# Designing a minibinder for an AsnC/Lrp ligand-binding domain

Target sequence: MLAFVFVRVETDMGSRVISEISKIEGVREIYELTGDIDIIAKVEAENMDELSKIIFNIREIGGVQGTDTRIVLASLSVEG

Starting binder sequence: HLTRRERRIRRLEELANHALAMALLKLAVVLKDDPVALRRAVRGAREAERGEGLEENARTARELARRVPGNPDVRKQMRKFEEALRAYKAAQ

The two are predicted to dock like this:
């Protein structure tokens, strides 16, 4: 299963949090954003237990203020 | 500056909220073809991740879970949530 974890980060902690998220098994991509939303992690997990562990590990990183998780229900590739 | 007891209660609440979010995310996937149920599950999961609405969203999760009583993954996530909630309530 695929999910996007939106991560709110304490000011000036972005680089440290990105580094720590990159060490977590199952994290496929990390995006740092402009504005009030700091980071999106694209996560792949086999089941809810693995997803739960990944989210929990992200929340335990120093500087993470909170998460919002969205599970991908369907995906469509747009061919150009 | 929290006492040891206060840190334990806060931790148990965090675990209950996390387990509730996981149960509601699973319900969202299982009930995705019902737009009303999907929206309720997604909103509840988001609130749970923010530590909000524990009692209201517990009722939502139980109501939605009864619609899919034979789903083993839902039963597992609901069991984990109910155990975490029970531990939190017992510590208060």
């Amino acid at each position: 299963m695929l999910a996007f974890v939106f991560v709110r980060v304490e000011t000036d902690m972005g680089s440290r949090v990105i580094s720590e998220i990159s060490k977590i098994e199952g994290v496929r991509e990390i995006y740092e954003l402009t504005g009030d939303i700091d980071i999106i992690a694209k996560v792949e997990a086999e089941n809810m237990d693995e997803l739960s562990k990944i989210i929990f590990n992200i929340r335990e990183i120093g500087g993470v203020q909170g998460t919002d998780t969205r599970i991908v229900l369907a995906s469509l590739s747009v061919e150009g | 500056h929290l006492t040891r007891r206060e840190r334990r209660i806060r931790r148990l609440e965090e675990l209950a909220n996390h387990a509730l979010a996981m149960a509601l995310l699973k319900l969202a996937v299982v009930l995705k073809d019902d737009p009303v149920a999907l929206r309720r599950a997604v909103r509840g999961a988001r609130e749970a991740e923010r530590g909000e609405g524990l009692e209201e969203n517990a009722r939502t999760a139980r109501e939605l879970a009864r619609r899919v009583p034979g789903n083993p993954d839902v039963r597992k996530q609901m069991r984990k949530f109910e155990e975490a909630l029970r531990a939190y309530k017992a510590a208060q």

The target is an AsnC/Lrp transcription regulator ligand-binding domain protein from an unclassified Candidatus Bathyarchaeota archaeon. Its site combines a helical face (M48, D49, S52, I55, F56, R59, E60), a strand (T67 to I71) and the loop residue L73. Every structure and outcome here is computed from models, and nothing is measured.

Each round mutates the parent sequence, the best version so far of this 92-residue binder.

## Round 1: E49D

Binder E49, on helix 2, hydrogen-bonds to target T67 and T69, packs against D68 and T69, and uses its backbone to bond to R59. Would ordering E49D give a better predicted binder?

No, a worse one. Aspartate keeps the backbone bond and stays near the like-charged target D68, but loses the threonine bonds, probably because it is too short.

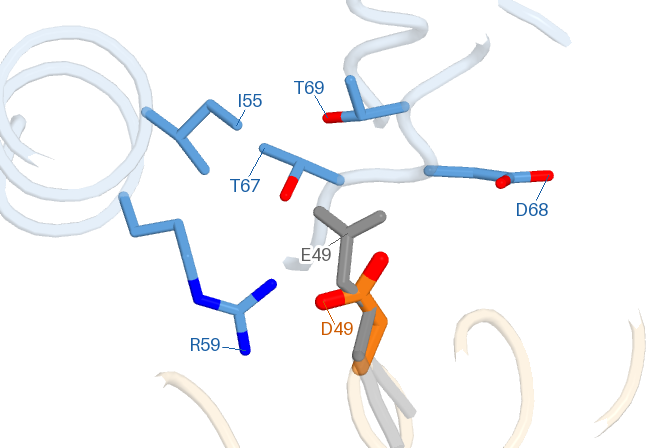
Binder E49D near target R59, T67, D68 and T69, with the old side chain gray, the new one orange and target residues blue. Only one of the repeated predictions is pictured each time, with dashes for its possible hydrogen bonds; the text counts only contacts that most of the models share.

## Round 2: E49L

The binder's glutamate is again bonded to target T67 and T69. Before E49L goes on the order sheet, is it predicted to hurt binding?

Yes, badly. No reliable bound structure emerges. Leucine's side chain cannot hydrogen-bond, which plausibly removes an anchor.

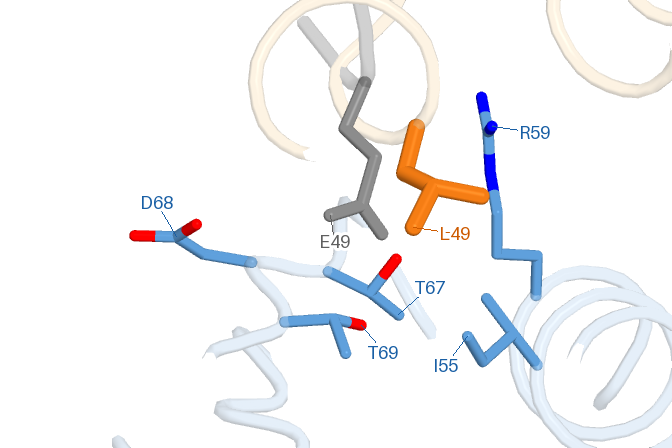
Binder E49L beside target T67, D68 and T69.

## Round 3: M22H and E49S

Binder M22, on helix 1, lies against target M48, S52 and I55, while E49 holds the strand. Would M22H with E49S be expected to raise or lower binding?

Lower it, most likely by a lot. The binder's placement becomes uncertain. Serine may be too short and histidine too polar, but their effects cannot be separated.

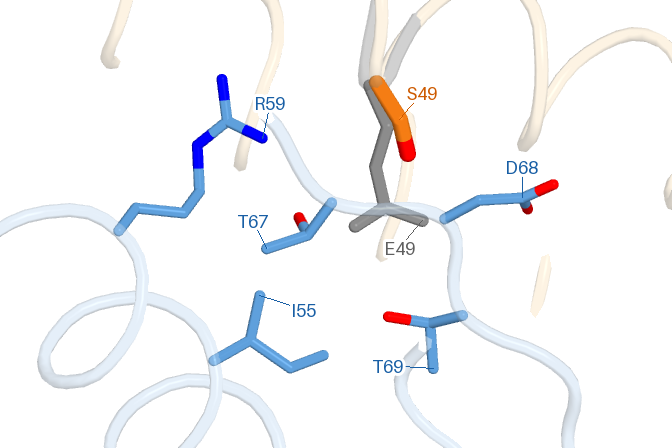
Binder E49S, overlaid on the parent's pose, near target T67, D68 and T69.

## Round 4: K26A and E49K

Binder K26 rests on target M48, and E49 sits near the acidic target D68. Weaker or stronger in prediction: the binder with K26A and E49K?

Much weaker, with no trustworthy docking. Lysine might seem to suit D68, but it cannot accept hydrogen bonds as glutamate does. K26A may also contribute.

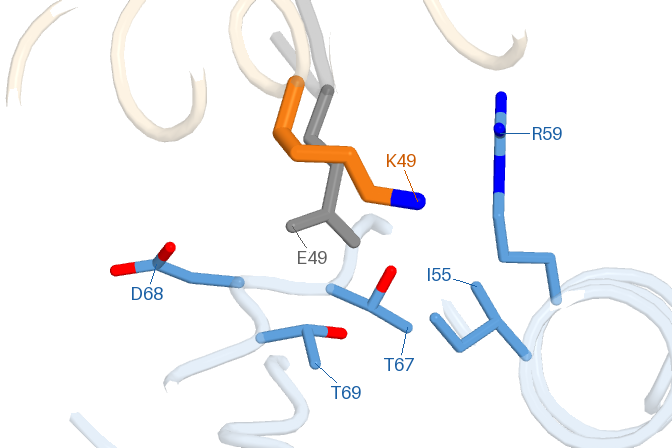
Binder E49K near target R59, T67 and D68.

## Round 5: M22F and E56R

Binder M22 contacts target M48, S52 and I55, while binder E56, on helix 3, has no lasting target contact. Would ordering M22F with E56R give a better predicted binder?

No, an equivalent one, so the parent stays. F22 keeps methionine's partners and adds target L51, and R56 still makes no stable contact. The patch appears to tolerate a nonpolar ring.

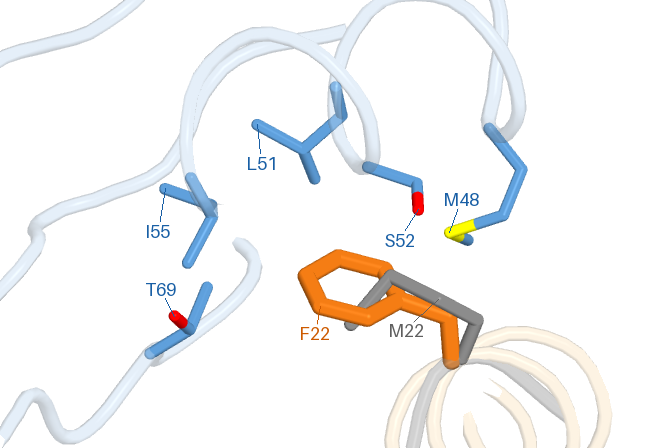
Binder M22F among target M48, L51, S52 and I55.

## Round 6: H18L and E49R

Binder H18 hydrogen-bonds to target S52 and packs against S52, I55 and F56, while E49 bonds to the strand. Are H18L and E49R together predicted to hurt binding?

Yes, severely, and the model settles on no dependable pose. Losing E49 could be enough to explain this, so the round says little about leucine at 18.

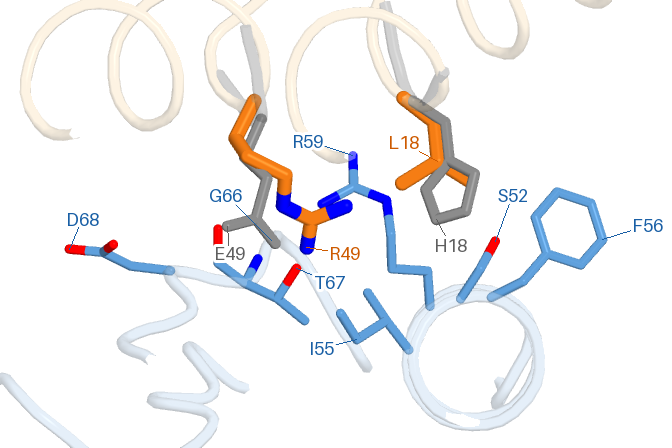
Binder H18L and E49R, overlaid on the parent's pose, near target S52, F56, R59 and D68.

## Round 7: K26Q and Q77F

Binder K26 and Q77, the latter on helix 4, both touch target M48, and Q77 also hydrogen-bonds to D49. Would K26Q with Q77F be expected to raise or lower binding?

Raise it, most likely, and both mutations enter the parent sequence. Q26 only grazes target M48, while F77 packs against M48 and D49 without the hydrogen bond. Binder L25 gains contact with M48, M22 loses it, and R11 leaves target F56. These shifts do not show which mutation helps.

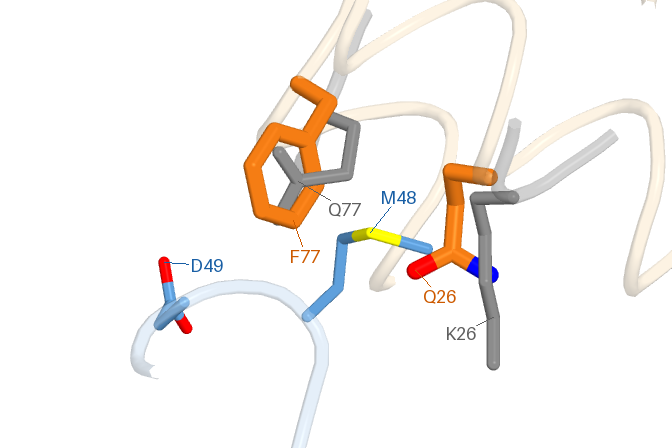
Binder K26Q and Q77F beside target M48 and D49.

## Round 8: M22E and R46V

Binder M22 now rests on target S52 and I55, and R46 forms a salt bridge with target D68. Weaker or stronger in prediction: the binder with M22E and R46V?

Much weaker. E22 hydrogen-bonds to target S52 but leaves I55, and V46 hardly reaches D68, which pairs with binder R50 instead. A charge on a greasy patch and the loss of R46's bridge could both be costly.

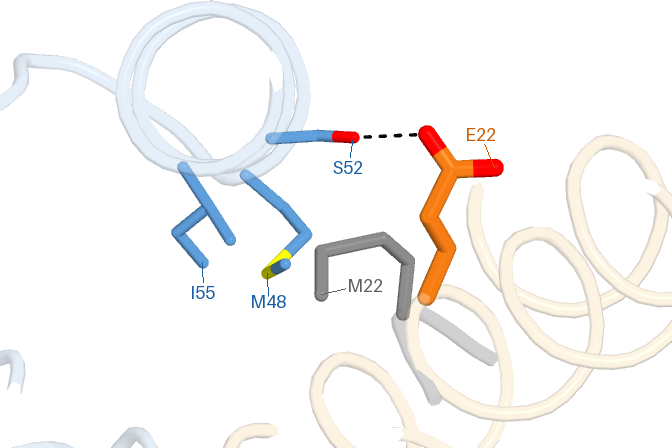
Binder M22E near target M48, S52 and I55.

## Round 9: M22Q and V29I

Binder M22 covers target S52 and I55, and V29 touches target I71. Would ordering M22Q with V29I give a better predicted binder?

No, a far worse one. I29 keeps target I71, while Q22 touches M48 and S52 but loses I55. A polar amide may suit this patch poorly, though this round alone cannot assign blame.

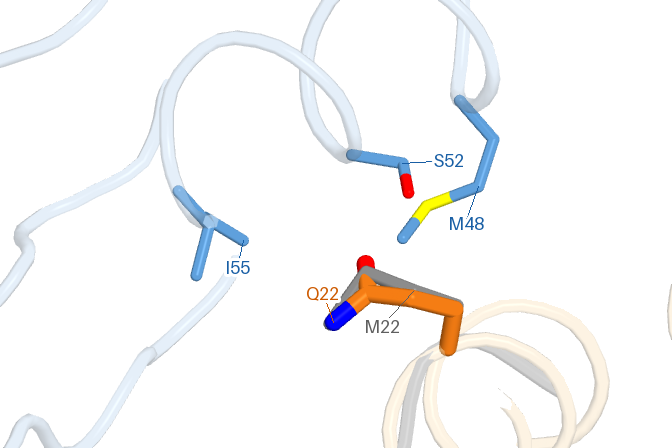
Binder M22Q near target M48, S52 and I55.

## Round 10: L25I and E49Q

Binder L25 packs against target M48, T69 and I71, and E49 bonds to T67, T69 and R59. Are L25I and E49Q together predicted to hurt binding?

Yes, greatly. Q49 bonds to target D68 and T69 but loses T67 and R59. I25 loses T69, and binder K32 slips off target L73. Either of these conservative mutations could be responsible.

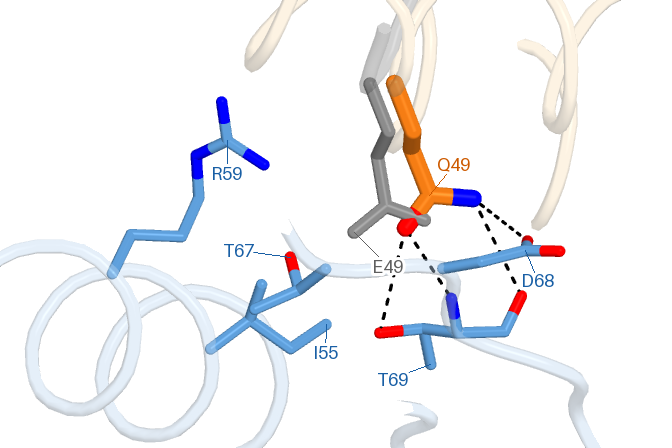
Binder E49Q beside target R59, T67, D68 and T69.

## Round 11: F77Q

Binder F77 lies against target M48 and D49. Would F77Q, which restores the starting residue, be expected to raise or lower binding?

Neither; it would likely leave binding unchanged, and F77 stays. Glutamine touches target M48 and regains its bond to D49. Since the ring seems dispensable, K26Q probably supplies the gain in round 7, though its faint contact does not explain how.

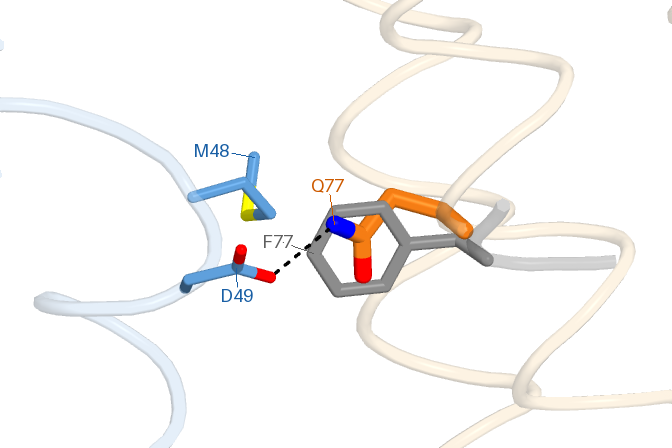
Binder F77Q beside target M48 and D49.

## Round 12: V29I

Binder V29 contacts target I71. Weaker or stronger in prediction: the binder with V29I alone?

Neither, so valine stays. Isoleucine makes the same contact, and its extra carbon apparently adds little. This points to M22Q as the main problem in round 9.

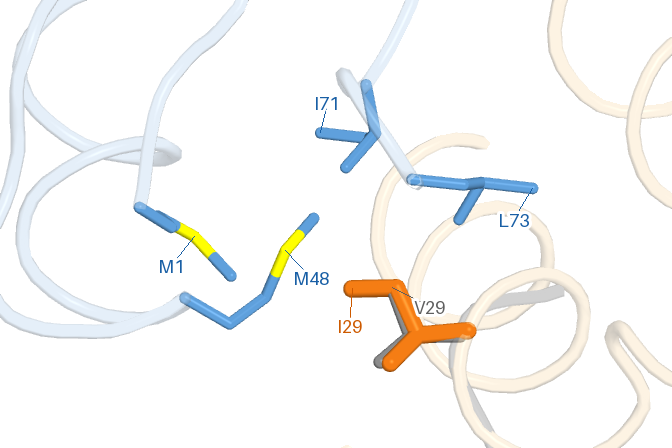
Binder V29I near target I71 and L73.

## Round 13: L15Y and L25A

Binder L15 leans on target F56, while L25 spans target M48, T69 and I71. Would ordering L15Y with L25A give a better predicted binder?

No, a much worse one. Y15 still touches target F56, but A25 retains only M48. Lost packing on the strand is a likely cause, although tyrosine's share is unknown.

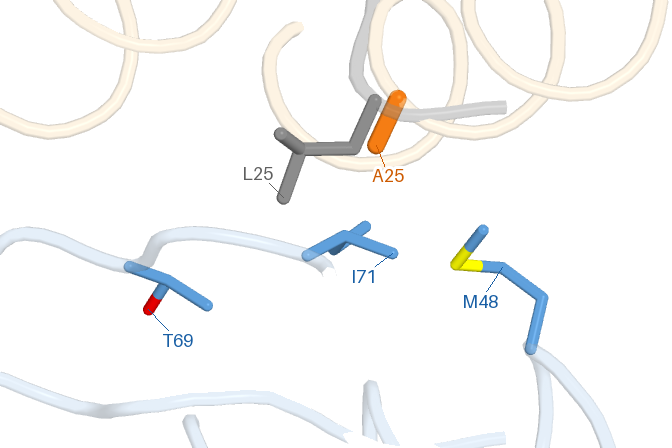
Binder L25A facing target M48, T69 and I71.

## Round 14: E49I

Binder E49 lies along target T67, D68 and T69, bonding to both threonines. Is E49I predicted to hurt binding?

Yes, heavily, and no convincing complex forms in the model. As with leucine, a nonpolar side chain apparently cannot replace glutamate's hydrogen bonds.

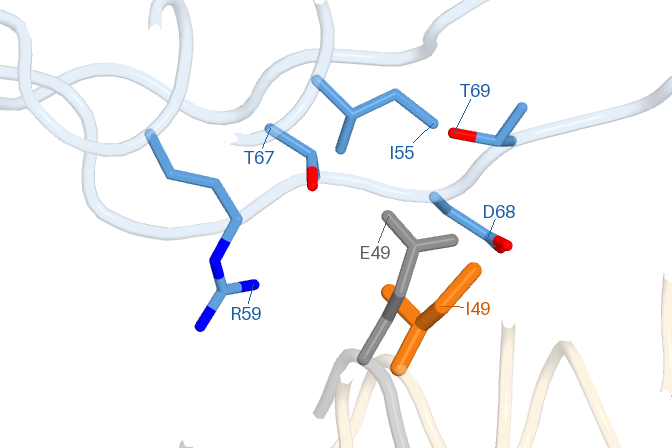
Binder E49I beside target T67, D68 and T69.

## Round 15: L25I and L38K

Binder L25 touches target M48, T69 and I71, and L38, on helix 2, touches target L73. Would L25I with L38K be expected to raise or lower binding?

Lower it sharply, most likely. I25 keeps leucine's partners, but K38 only brushes target L73, and binder K32 loses that contact. Uncovering L73 may be the cost, although L25I, shared with round 10, is also suspect.

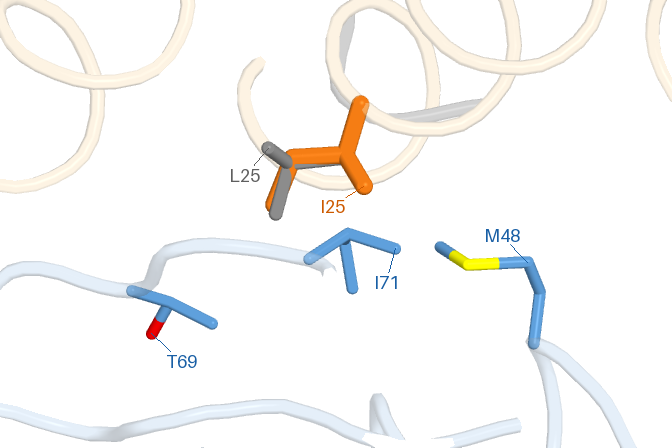
Binder L25I among target M48, T69 and I71.

## Round 16: M22Y

Binder M22 sits against target S52 and I55. Weaker or stronger in prediction: the binder with M22Y?

Much weaker, even though tyrosine adds packing on target M48 and L51 and a hydrogen bond to T69. The contacts do not explain the drop. Since phenylalanine is tolerated in round 5, on an earlier parent, the hydroxyl may be crowded or costly to bury.

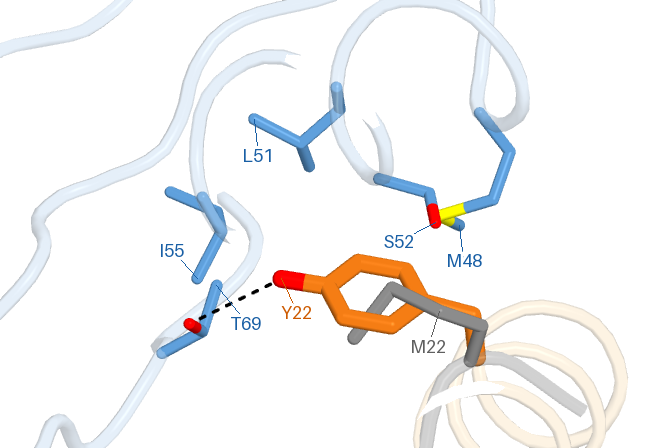
Binder M22Y among target M48, L51, S52, I55 and T69.

## Round 17: K32W

Binder K32, in a loop, touches target L73. Would ordering K32W give a better predicted binder?

No, a far worse one. Tryptophan also touches L73, so the contacts offer no explanation. Its bulk may fit the loop poorly.

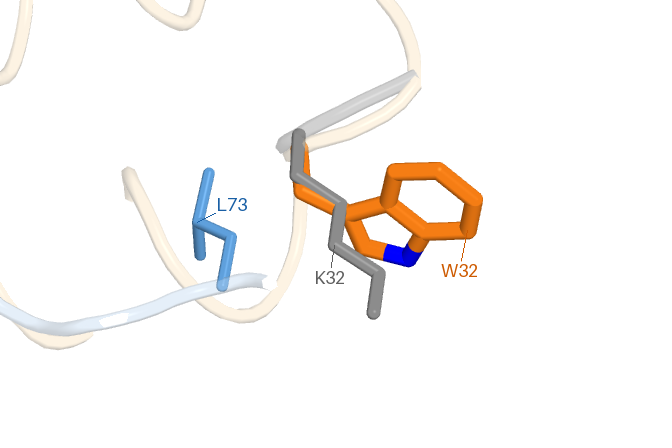
Binder K32W beside target L73.

## Round 18: E49M

Binder E49 both packs along the target strand and bonds to T67 and T69. Is E49M predicted to hurt binding?

Yes, considerably. Methionine preserves the packing and the backbone bond to target R59, but loses the threonine bonds. Reach without polar bonding appears insufficient.

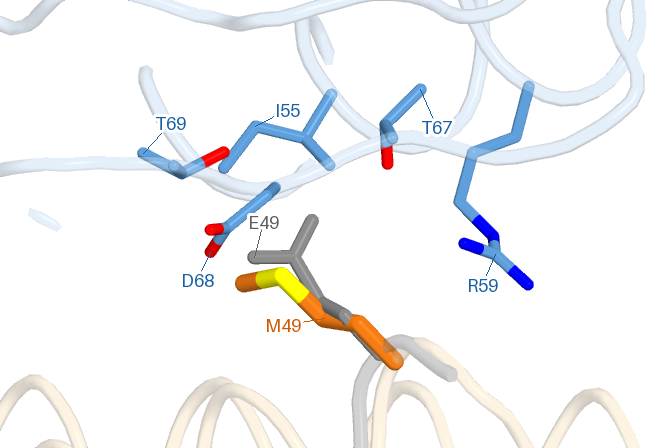
Binder E49M near target R59, T67, D68 and T69.

## Round 19: H18F

Binder H18 hydrogen-bonds to target S52 and lies against S52, I55 and F56. Would H18F be expected to raise or lower binding?

Raise it, most likely, and the mutation is kept. Phenylalanine gives up the hydrogen bonds, keeps the packing and reaches target R59, while binder M22 regains target M48. A larger nonpolar ring probably suits this largely hydrophobic surface better.

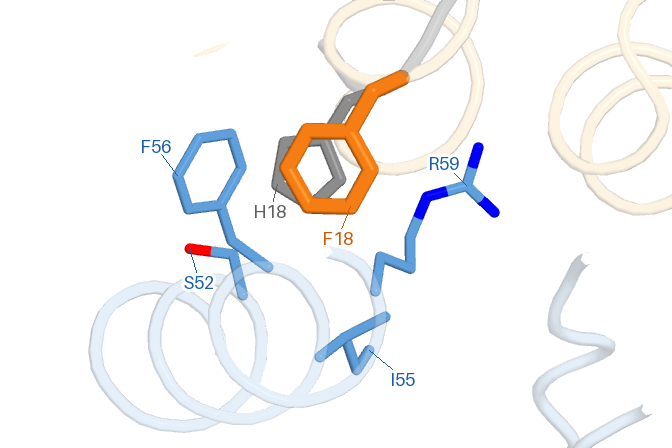
Binder H18F against target S52, I55, F56 and R59.

## The resulting design

The best design carries H18F, K26Q and Q77F. It is predicted to bind far better than the start, with a confidently modelled interface.

Final sequence: HLTRRERRIRRLEELANFALAMALLQLAVVLKDDPVALRRAVRGAREAERGEGLEENARTARELARRVPGNPDVRKFMRKFEEALRAYKAAQ

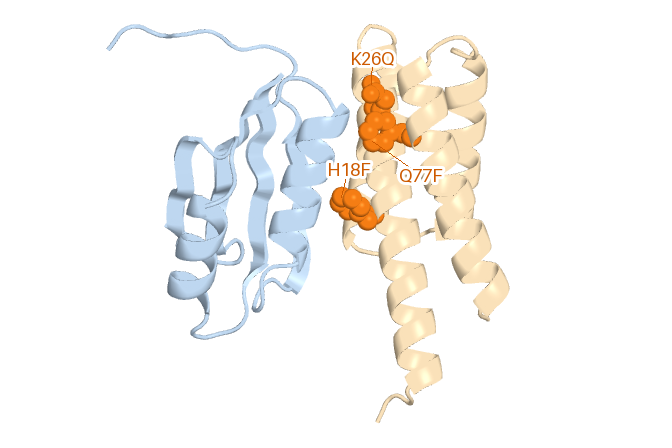
The whole final complex, with the target pale blue, the binder pale orange and side chains that differ from the start as orange spheres.

## What this target wants

On the target's strand, the predictions favor glutamate at binder position 49, with the reach and chemistry to bond to T67 and T69. Every variant replacing it fares worse.

On the target's helix, they favor nonpolar packing: phenylalanine at binder 18, against I55 and F56, and methionine at 22, where phenylalanine also seems acceptable. Tyrosine and polar residues at 22 are best avoided. Near target M48, glutamine appears preferable to lysine at binder 26, while 77 accepts glutamine or phenylalanine.

Around target I71 and L73, the predictions favor valine or isoleucine at binder 29 and lysine over tryptophan at 32. Keeping binder L15, L25, L38 and R46 looks prudent, though they change only in paired mutations. The salt bridges from binder R11 to target E60 and binder K76 to target D49 remain untested. Extra contacts alone do not ensure better predicted binding: the favored side chains match the polarity of the surface they cover.